Q: The target is an ArnR1-like winged helix-turn-helix domain-containing protein from Nitrososphaerota.

Target sequence: MKNRSRTEIISMILDSVSSGATKTKIMYRAYLSYAQLKDYLEFMEKNELVRHEDGTQVYRITEKGIKLMRLCEEVGDMITPTHGYELAKVSF

Starting nanobody, numbered sequentially along the chain: QGQLVESGGGLVQPGGSLRLSCADAGDIPSLFAMAWYRQAPGKERELVARIYVDGSPKYADFVKGRFTISRDNAKSTLYLQMNSLKPEDTAMYYCARRVGGFSGRYYWGQGTRVTVSA

A: All structures and binding changes here are computed predictions, not measurements.

Q: Binder Tyr52 rests on target Arg70 and Glu73 and hydrogen-bonds to Asp77, while binder Tyr106 only grazes the target. What does Tyr52→Glu/Tyr106→Ala do to predicted affinity?

A: It lowers it sharply, so the parent sequence stays. No reliable pose emerges. Glutamate may be repelled by the target's Glu73 and Asp77, though either substitution could be responsible.

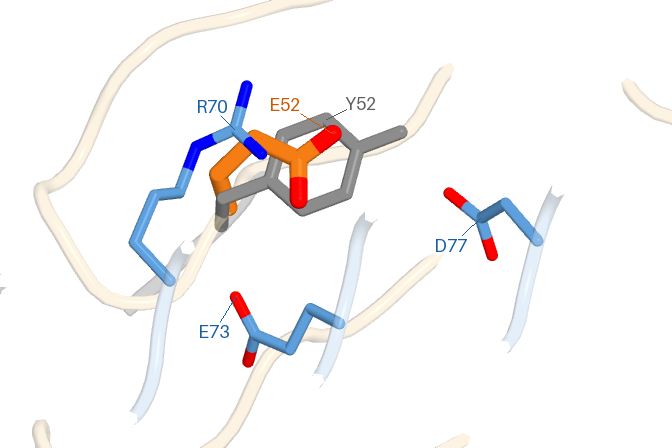
Tyr52→Glu, overlaid on the parent's pose, with the old side chain gray, the new one orange, and target Arg70, Glu73 and Asp77 blue. Dashes in these pictures mark polar contacts in a single prediction; the text counts only contacts that most of the models share.

Q: Binder Gly100 has no steady contact. Would Gly100→Asn be worth keeping?

A: Not especially; predicted binding barely changes, and it is set aside. Asparagine hydrogen-bonds to target Glu8, which may only replace bonds both make with water.

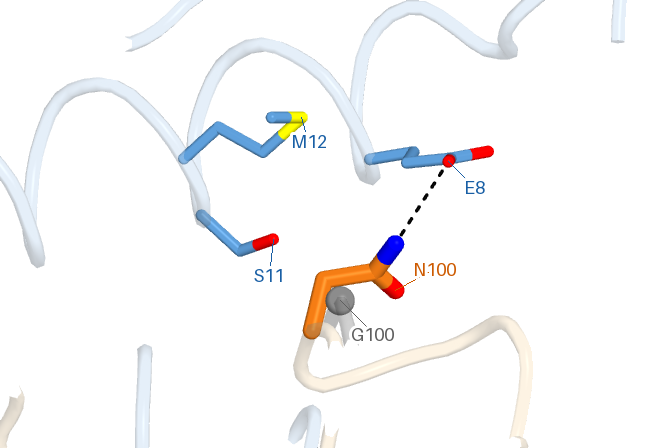
Gly100→Asn with target Glu8, Ser11 and Met12.

Q: Binder Arg50 forms a salt bridge with target Asp77, while binder Gly101 and Gly104 skim the surface. Tell me whether Arg50→Tyr/Gly101→Pro/Gly104→Ser improves predicted affinity.

A: No, it holds steady, and the parent stays. Tyrosine hydrogen-bonds to target Asp77 and meets His83. Proline reaches target Ser11, serine target Thr80, and binder Phe32 target Met12. These gains may offset the lost salt bridge.

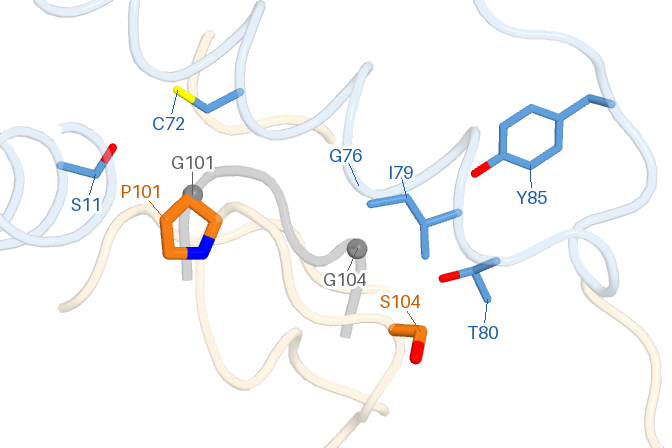
Gly101→Pro/Gly104→Ser with target Ser11, Cys72, Thr80 and Tyr85.

Q: Binder Gly101 brushes target Ser11, Cys72 and Glu73. Is the Gly101→Ala mutant an improvement?

A: Yes, a predicted improvement, and it becomes the parent sequence. Alanine adds a light touch on target Met69, while binder Phe32 leaves target Ser11. The contacts explain little; the methyl group may fill a small gap or steady the CDR3 loop.

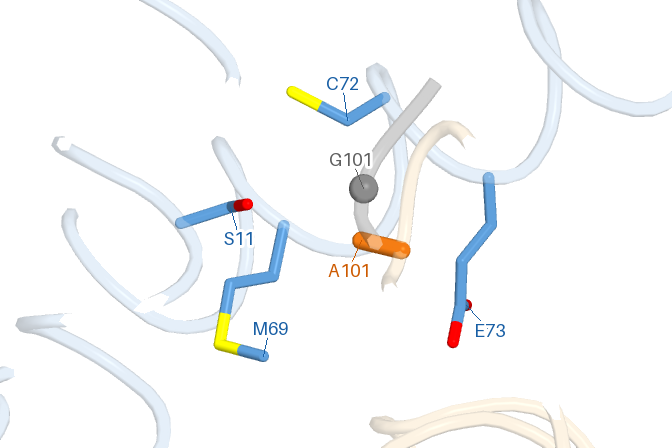
Gly101→Ala with target Ser11, Met69, Cys72 and Glu73.

Q: In CDR2, Val53 lies against target Met69, Arg70 and Glu73, and binder Asp54 pairs with that arginine. What does Val53→Thr/Asp54→Glu do?

A: It lowers predicted affinity and is dropped. Threonine hydrogen-bonds to target Glu73 but packs only against Met69. Glutamate touches target Ile66 and Arg70 without the salt bridge, and binder Ser56 loses its bond to Arg70. A looser hold on that arginine probably contributes.

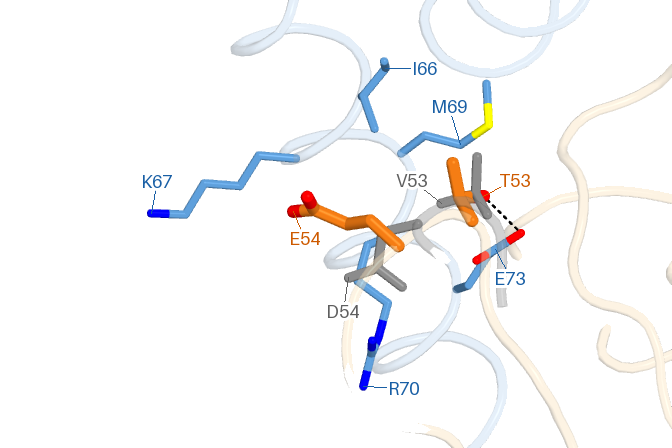
Val53→Thr/Asp54→Glu with target Ile66, Met69, Arg70 and Glu73.

Q: Binder Tyr52 hydrogen-bonds to target Asp77, and binder Ser56 to target Arg70. Binder Arg98 engages target Asp77 and the Glu73 backbone. Would Tyr52→Phe/Ser56→Gly/Arg98→Pro be worth adopting?

A: No, predicted binding declines. Phenylalanine keeps the ring's packing and the pose shifts, adding CDR1 contacts. However, all those polar links disappear, which likely outweighs the gains.

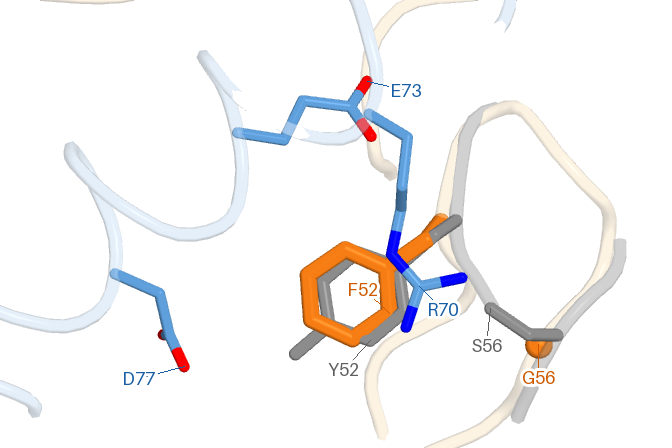
Tyr52→Phe/Ser56→Gly with target Arg70, Glu73 and Asp77.

Q: Phe32 in CDR1 covers target Met12, Asp15 and Met69, and binder Tyr52 lies along target Arg70, Glu73 and Asp77. Tell me whether Phe32→Gly/Tyr52→Phe improves predicted affinity.

A: Yes, it improves, and this mutant becomes the parent. Glycine makes only faint contact, and phenylalanine packs without the hydrogen bond. The pose shifts: binder Leu31 moves its backbone bond from target Asp15 to Ser18, binder Ile28 and Ala33 settle on target Lys25 and Glu73, and binder Arg98 loses its salt bridge. Removing bulk may let CDR1 seat better.

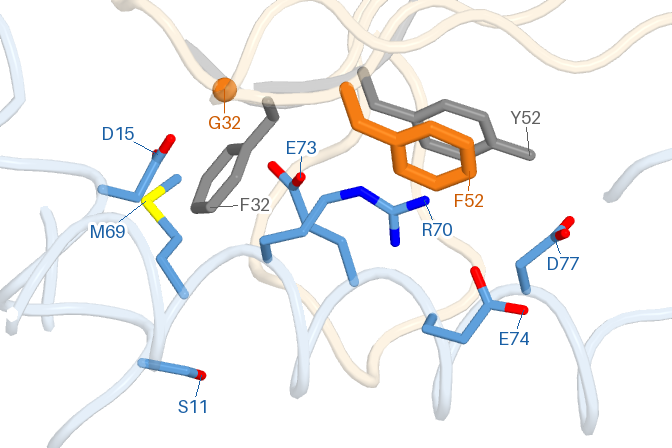
Phe32→Gly/Tyr52→Phe with target Asp15, Met69, Arg70, Glu73 and Asp77.

Q: Binder Val53 sits on target Met69, Arg70 and Glu73, bonding to the last through its backbone. Binder Arg98 now just grazes target Gly76, Asp77 and Thr80. Is Val53→Arg/Arg98→Leu an improvement?

A: No, a large predicted regression, so it is discarded. There is no dependable pose to interpret, but arginine may be too long for valine's place and repelled by target Arg70.

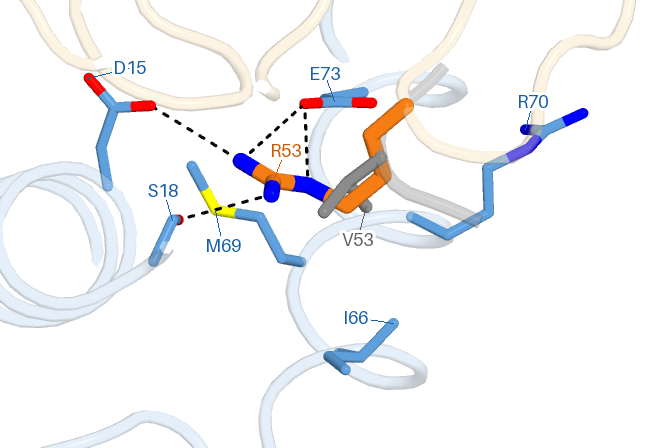
Val53→Arg with target Met69, Arg70 and Glu73.

Q: Binder Ile28 touches target Lys25, and binder Gly100 skims target Met12 and Asp15. Binder Phe102 nestles among target Thr7, Glu8, Ser11, Cys72 and Val75. What does Ile28→Thr/Gly100→Asn/Phe102→Leu do?

A: It raises predicted affinity, and all three enter the parent sequence. Threonine brushes target Arg29, asparagine rests on target Met12, and leucine keeps phenylalanine's partners except Ser11. Leucine may fit more comfortably between these helices, but no substitution can be credited alone.

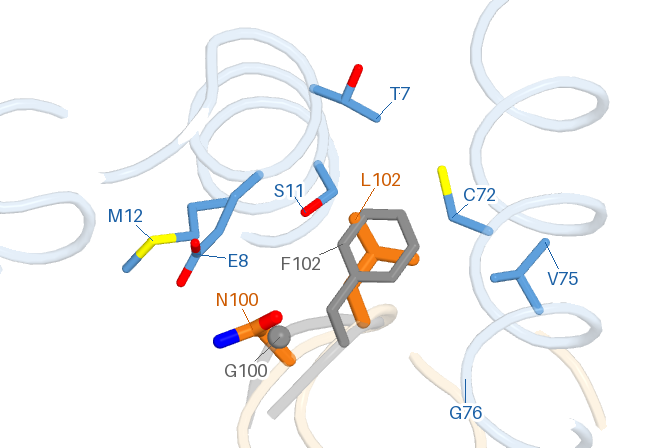
Gly100→Asn/Phe102→Leu with target Thr7, Glu8, Met12, Cys72 and Val75.

Q: In this parent, Arg98 again pairs with target Asp77, and binder Gly104 lightly touches target Thr80 and Thr82. Would Arg98→Gln/Gly104→Arg be worth keeping?

A: No, modelled binding declines. Glutamine finds no steady partner, and the new arginine only grazes target Thr80 and Glu86. Binder Tyr106 gains target Tyr85, apparently too little to replace the salt bridge.

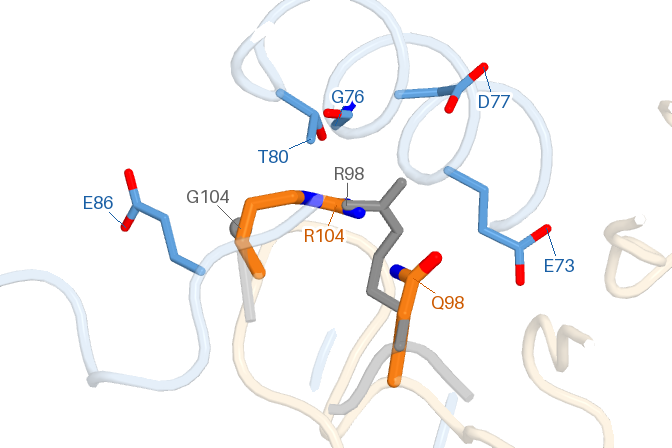
Arg98→Gln/Gly104→Arg with target Asp77, Thr80 and Glu86.

Q: Binder Ser30 and Ser56 hydrogen-bond to target Asp15 and Arg70 respectively, and binder Phe52 covers target Arg70 and Glu73. Does Ser30→Asp/Phe52→Leu/Ser56→Gly improve predicted affinity?

A: No, it drops steeply, and the parent stays. Both hydrogen bonds vanish, leucine hardly reaches the helix, and in the shifted pose binder Ala33 and Val53 lose their backbone bonds to target Glu73. Repulsion between the new aspartate and target Asp15 may compound the lost packing.

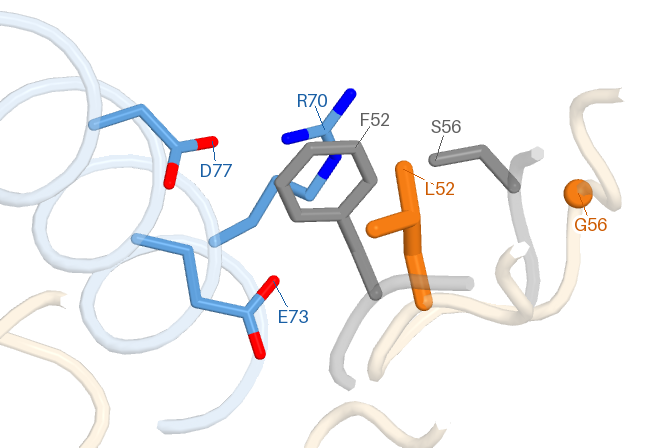
Phe52→Leu/Ser56→Gly with target Arg70, Glu73 and Asp77.

Q: Binder Phe52 rests on target Arg70 and Glu73, and binder Asn100 on target Met12. Is the reversion Phe52→Tyr/Asn100→Gly an improvement?

A: No; predicted binding is neither better nor worse, so the parent stands. Tyrosine regains target Asp77 and binder Arg98 bonds to the target's Glu73 backbone, while glycine nearly loses Met12. Either both substitutions matter little or they cancel.

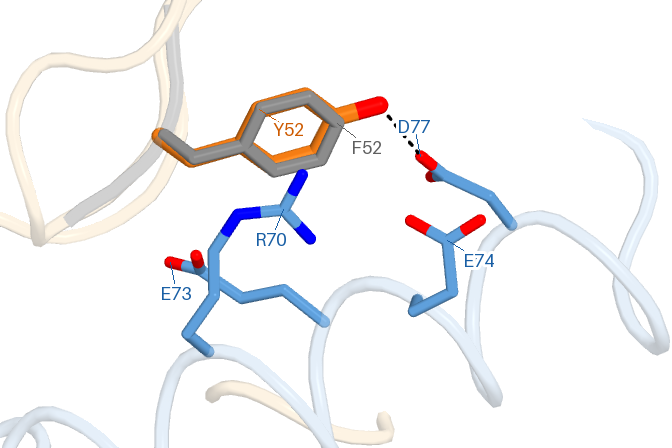
Phe52→Tyr with target Arg70, Glu73 and Asp77.

Q: Binder Gly32 skims target Asp15, Ser18, Met69 and Glu73, while binder Asn100 and Arg105 lean on target Met12 and Tyr85. What does Gly32→Phe/Asn100→Gly/Arg105→Gly do?

A: It greatly lowers predicted affinity and is dropped. The ring gains target Ser11, Met12, Asp15 and Met69, but the new glycines forfeit their predecessors' packing. The pose shifts, breaking backbone bonds from binder Pro29 and Leu31 to target Ser19 and Ser18. The ring may be wedging CDR1 away.

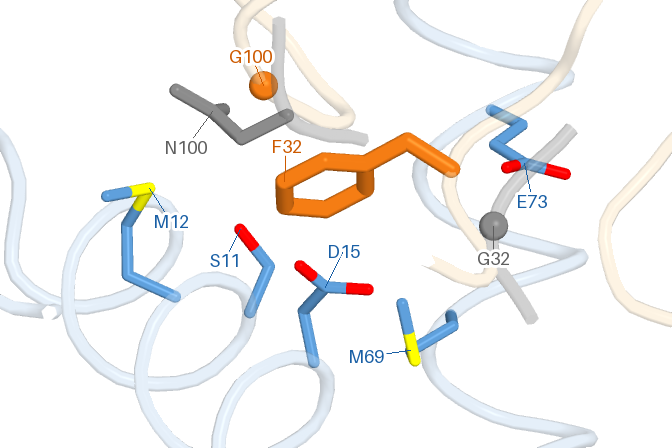
Gly32→Phe/Asn100→Gly with target Ser11, Met12, Asp15 and Met69.

Q: Binder Gly32 makes only those light contacts, binder Tyr106 lies on target Thr82, and binder Tyr107 has no steady partner. Would Gly32→Tyr/Tyr106→Phe/Tyr107→Leu be worth adopting?

A: No, predicted binding declines severely. Tyrosine meets target Asp15 and Met69, phenylalanine only brushes target Leu87, and leucine stays unengaged. The pose moves and the same CDR1 backbone bonds break, again suggesting that a ring at binder position 32 displaces the loop.

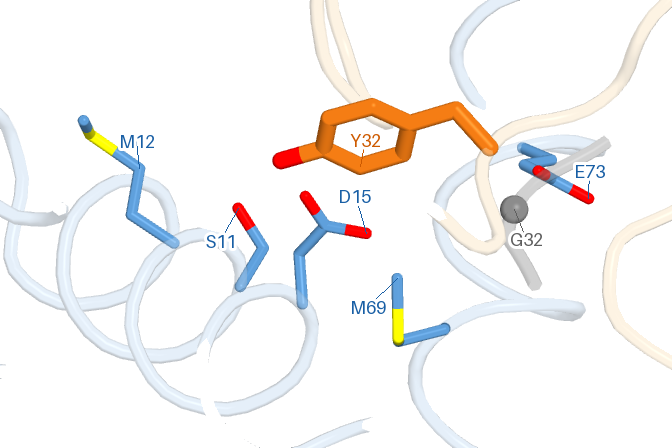
Gly32→Tyr with target Met12, Asp15 and Met69.

Q: Binder Val53 contacts target Met69, Arg70 and Glu73, binder Ser56 bonds to that arginine, and binder Ala101 fits against target Met69 and Cys72. Tell me whether Val53→Asn/Ser56→Gln/Ala101→His improves predicted affinity.

A: No, it falls a long way, and the parent stays. No trustworthy pose is found. Larger, more polar side chains may not fit around target Met69, though the cause cannot be isolated.

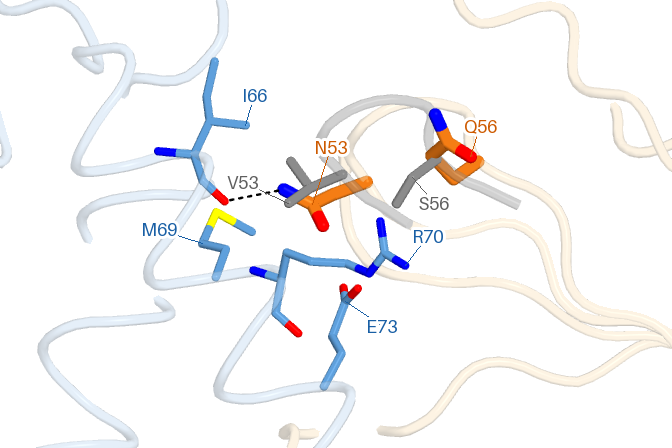
Val53→Asn/Ser56→Gln with target Ile66, Met69, Arg70 and Glu73.

Q: Binder Tyr107 makes no lasting contact. Is Tyr107→Leu alone an improvement?

A: No; computed binding is about the same, and it is not kept. Leucine also stays unengaged, suggesting that the earlier mutant containing it suffered from its other substitutions.

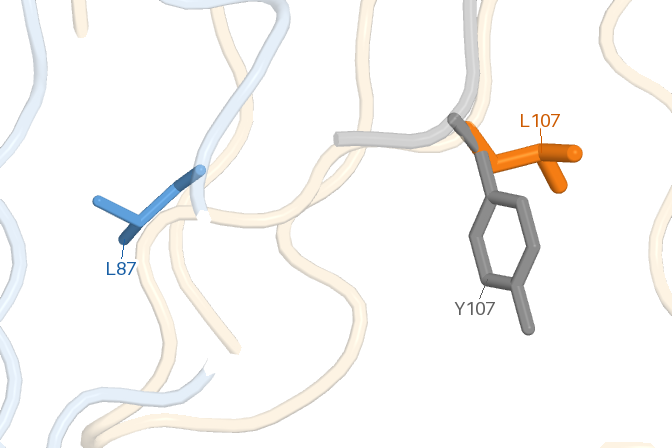
Tyr107→Leu with target Leu87.

Q: Binder Ala101 sits against target Met69 and Cys72. What does Ala101→Glu do?

A: It lowers predicted affinity, so alanine stays. Glutamate keeps both contacts and adds target Glu73, but brings its negative charge close to target Asp15 and Glu73. Repulsion is the likely cost.

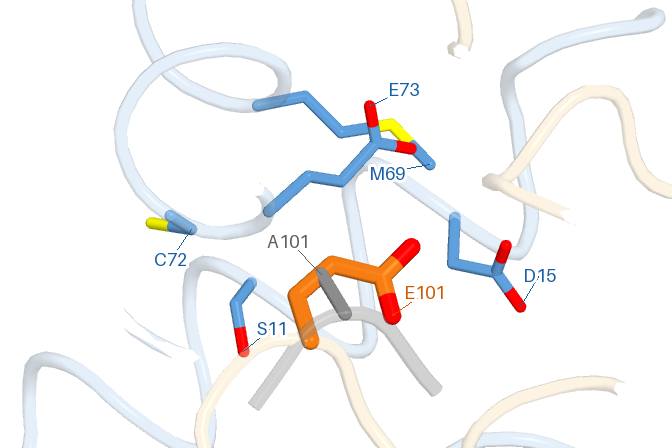
Ala101→Glu with target Asp15, Met69, Cys72 and Glu73.

Q: Binder Ala33 touches target Glu73 and hydrogen-bonds to it through the backbone. Would Ala33→Leu be worth keeping?

A: Not especially; predicted binding barely moves, and the parent is retained. Leucine makes the same contacts, presumably because a backbone bond depends little on the side chain.

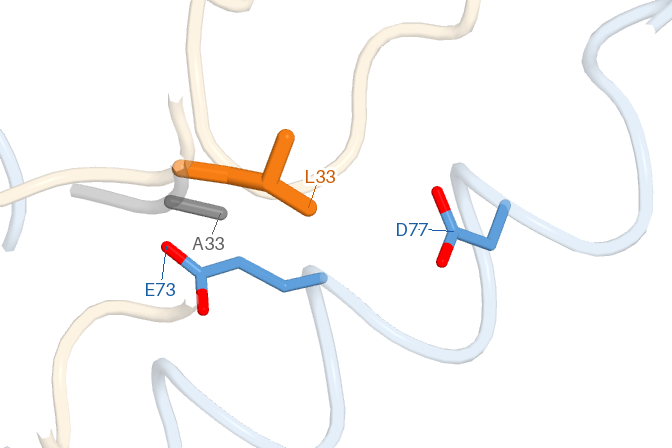
Ala33→Leu with target Glu73 and Asp77.

Q: Which design comes out best overall?

A: The one carrying Ile28→Thr/Phe32→Gly/Tyr52→Phe/Gly100→Asn/Gly101→Ala/Phe102→Leu. It is predicted to bind far better than the start, with moderate confidence in the modelled interface.

Final sequence: QGQLVESGGGLVQPGGSLRLSCADAGDTPSLGAMAWYRQAPGKERELVARIFVDGSPKYADFVKGRFTISRDNAKSTLYLQMNSLKPEDTAMYYCARRVNALSGRYYWGQGTRVTVSA

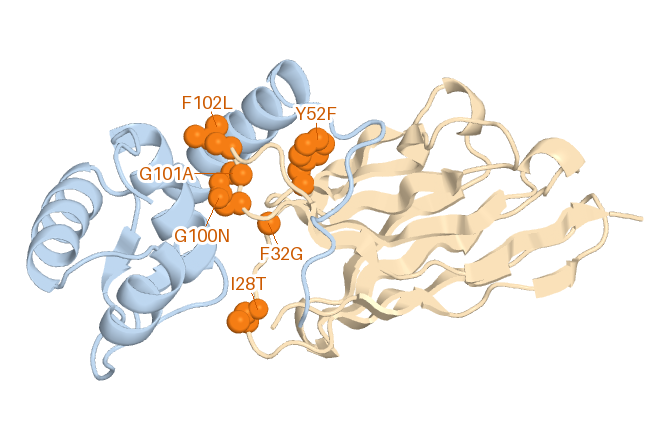
The final complex, with the target pale blue, the binder pale orange and the substituted side chains as orange spheres.

Q: What does this target want from a binder?

A: The predictions favor a close grip on the target helix running through Met69, Arg70, Glu73 and Asp77. On the binder, that means an aromatic ring at 52, compact valine at 53, and backbone bonds from 33 and 53 to target Glu73. Binder Asp54 and Ser56 hold target Arg70, while binder Arg50 and Arg98 pair with target Asp77.

In CDR1 they favor glycine at 32, which seems to let the backbone reach target Ser18 and Ser19, with binder Ser30 bonding to target Asp15. In CDR3 they favor small, nonpolar alanine at 101 and a hydrophobic residue such as leucine at 102. Binder positions 33 and 107 tolerate leucine, and 100 appears to accept glycine or asparagine.

They disfavor negative charge near target Asp15 and Glu73, rings at binder position 32, long or polar replacements at 53, and giving up binder Ser56 or Arg98. Most of these lessons are inferred from combined substitutions; the preference at 101 is the best isolated.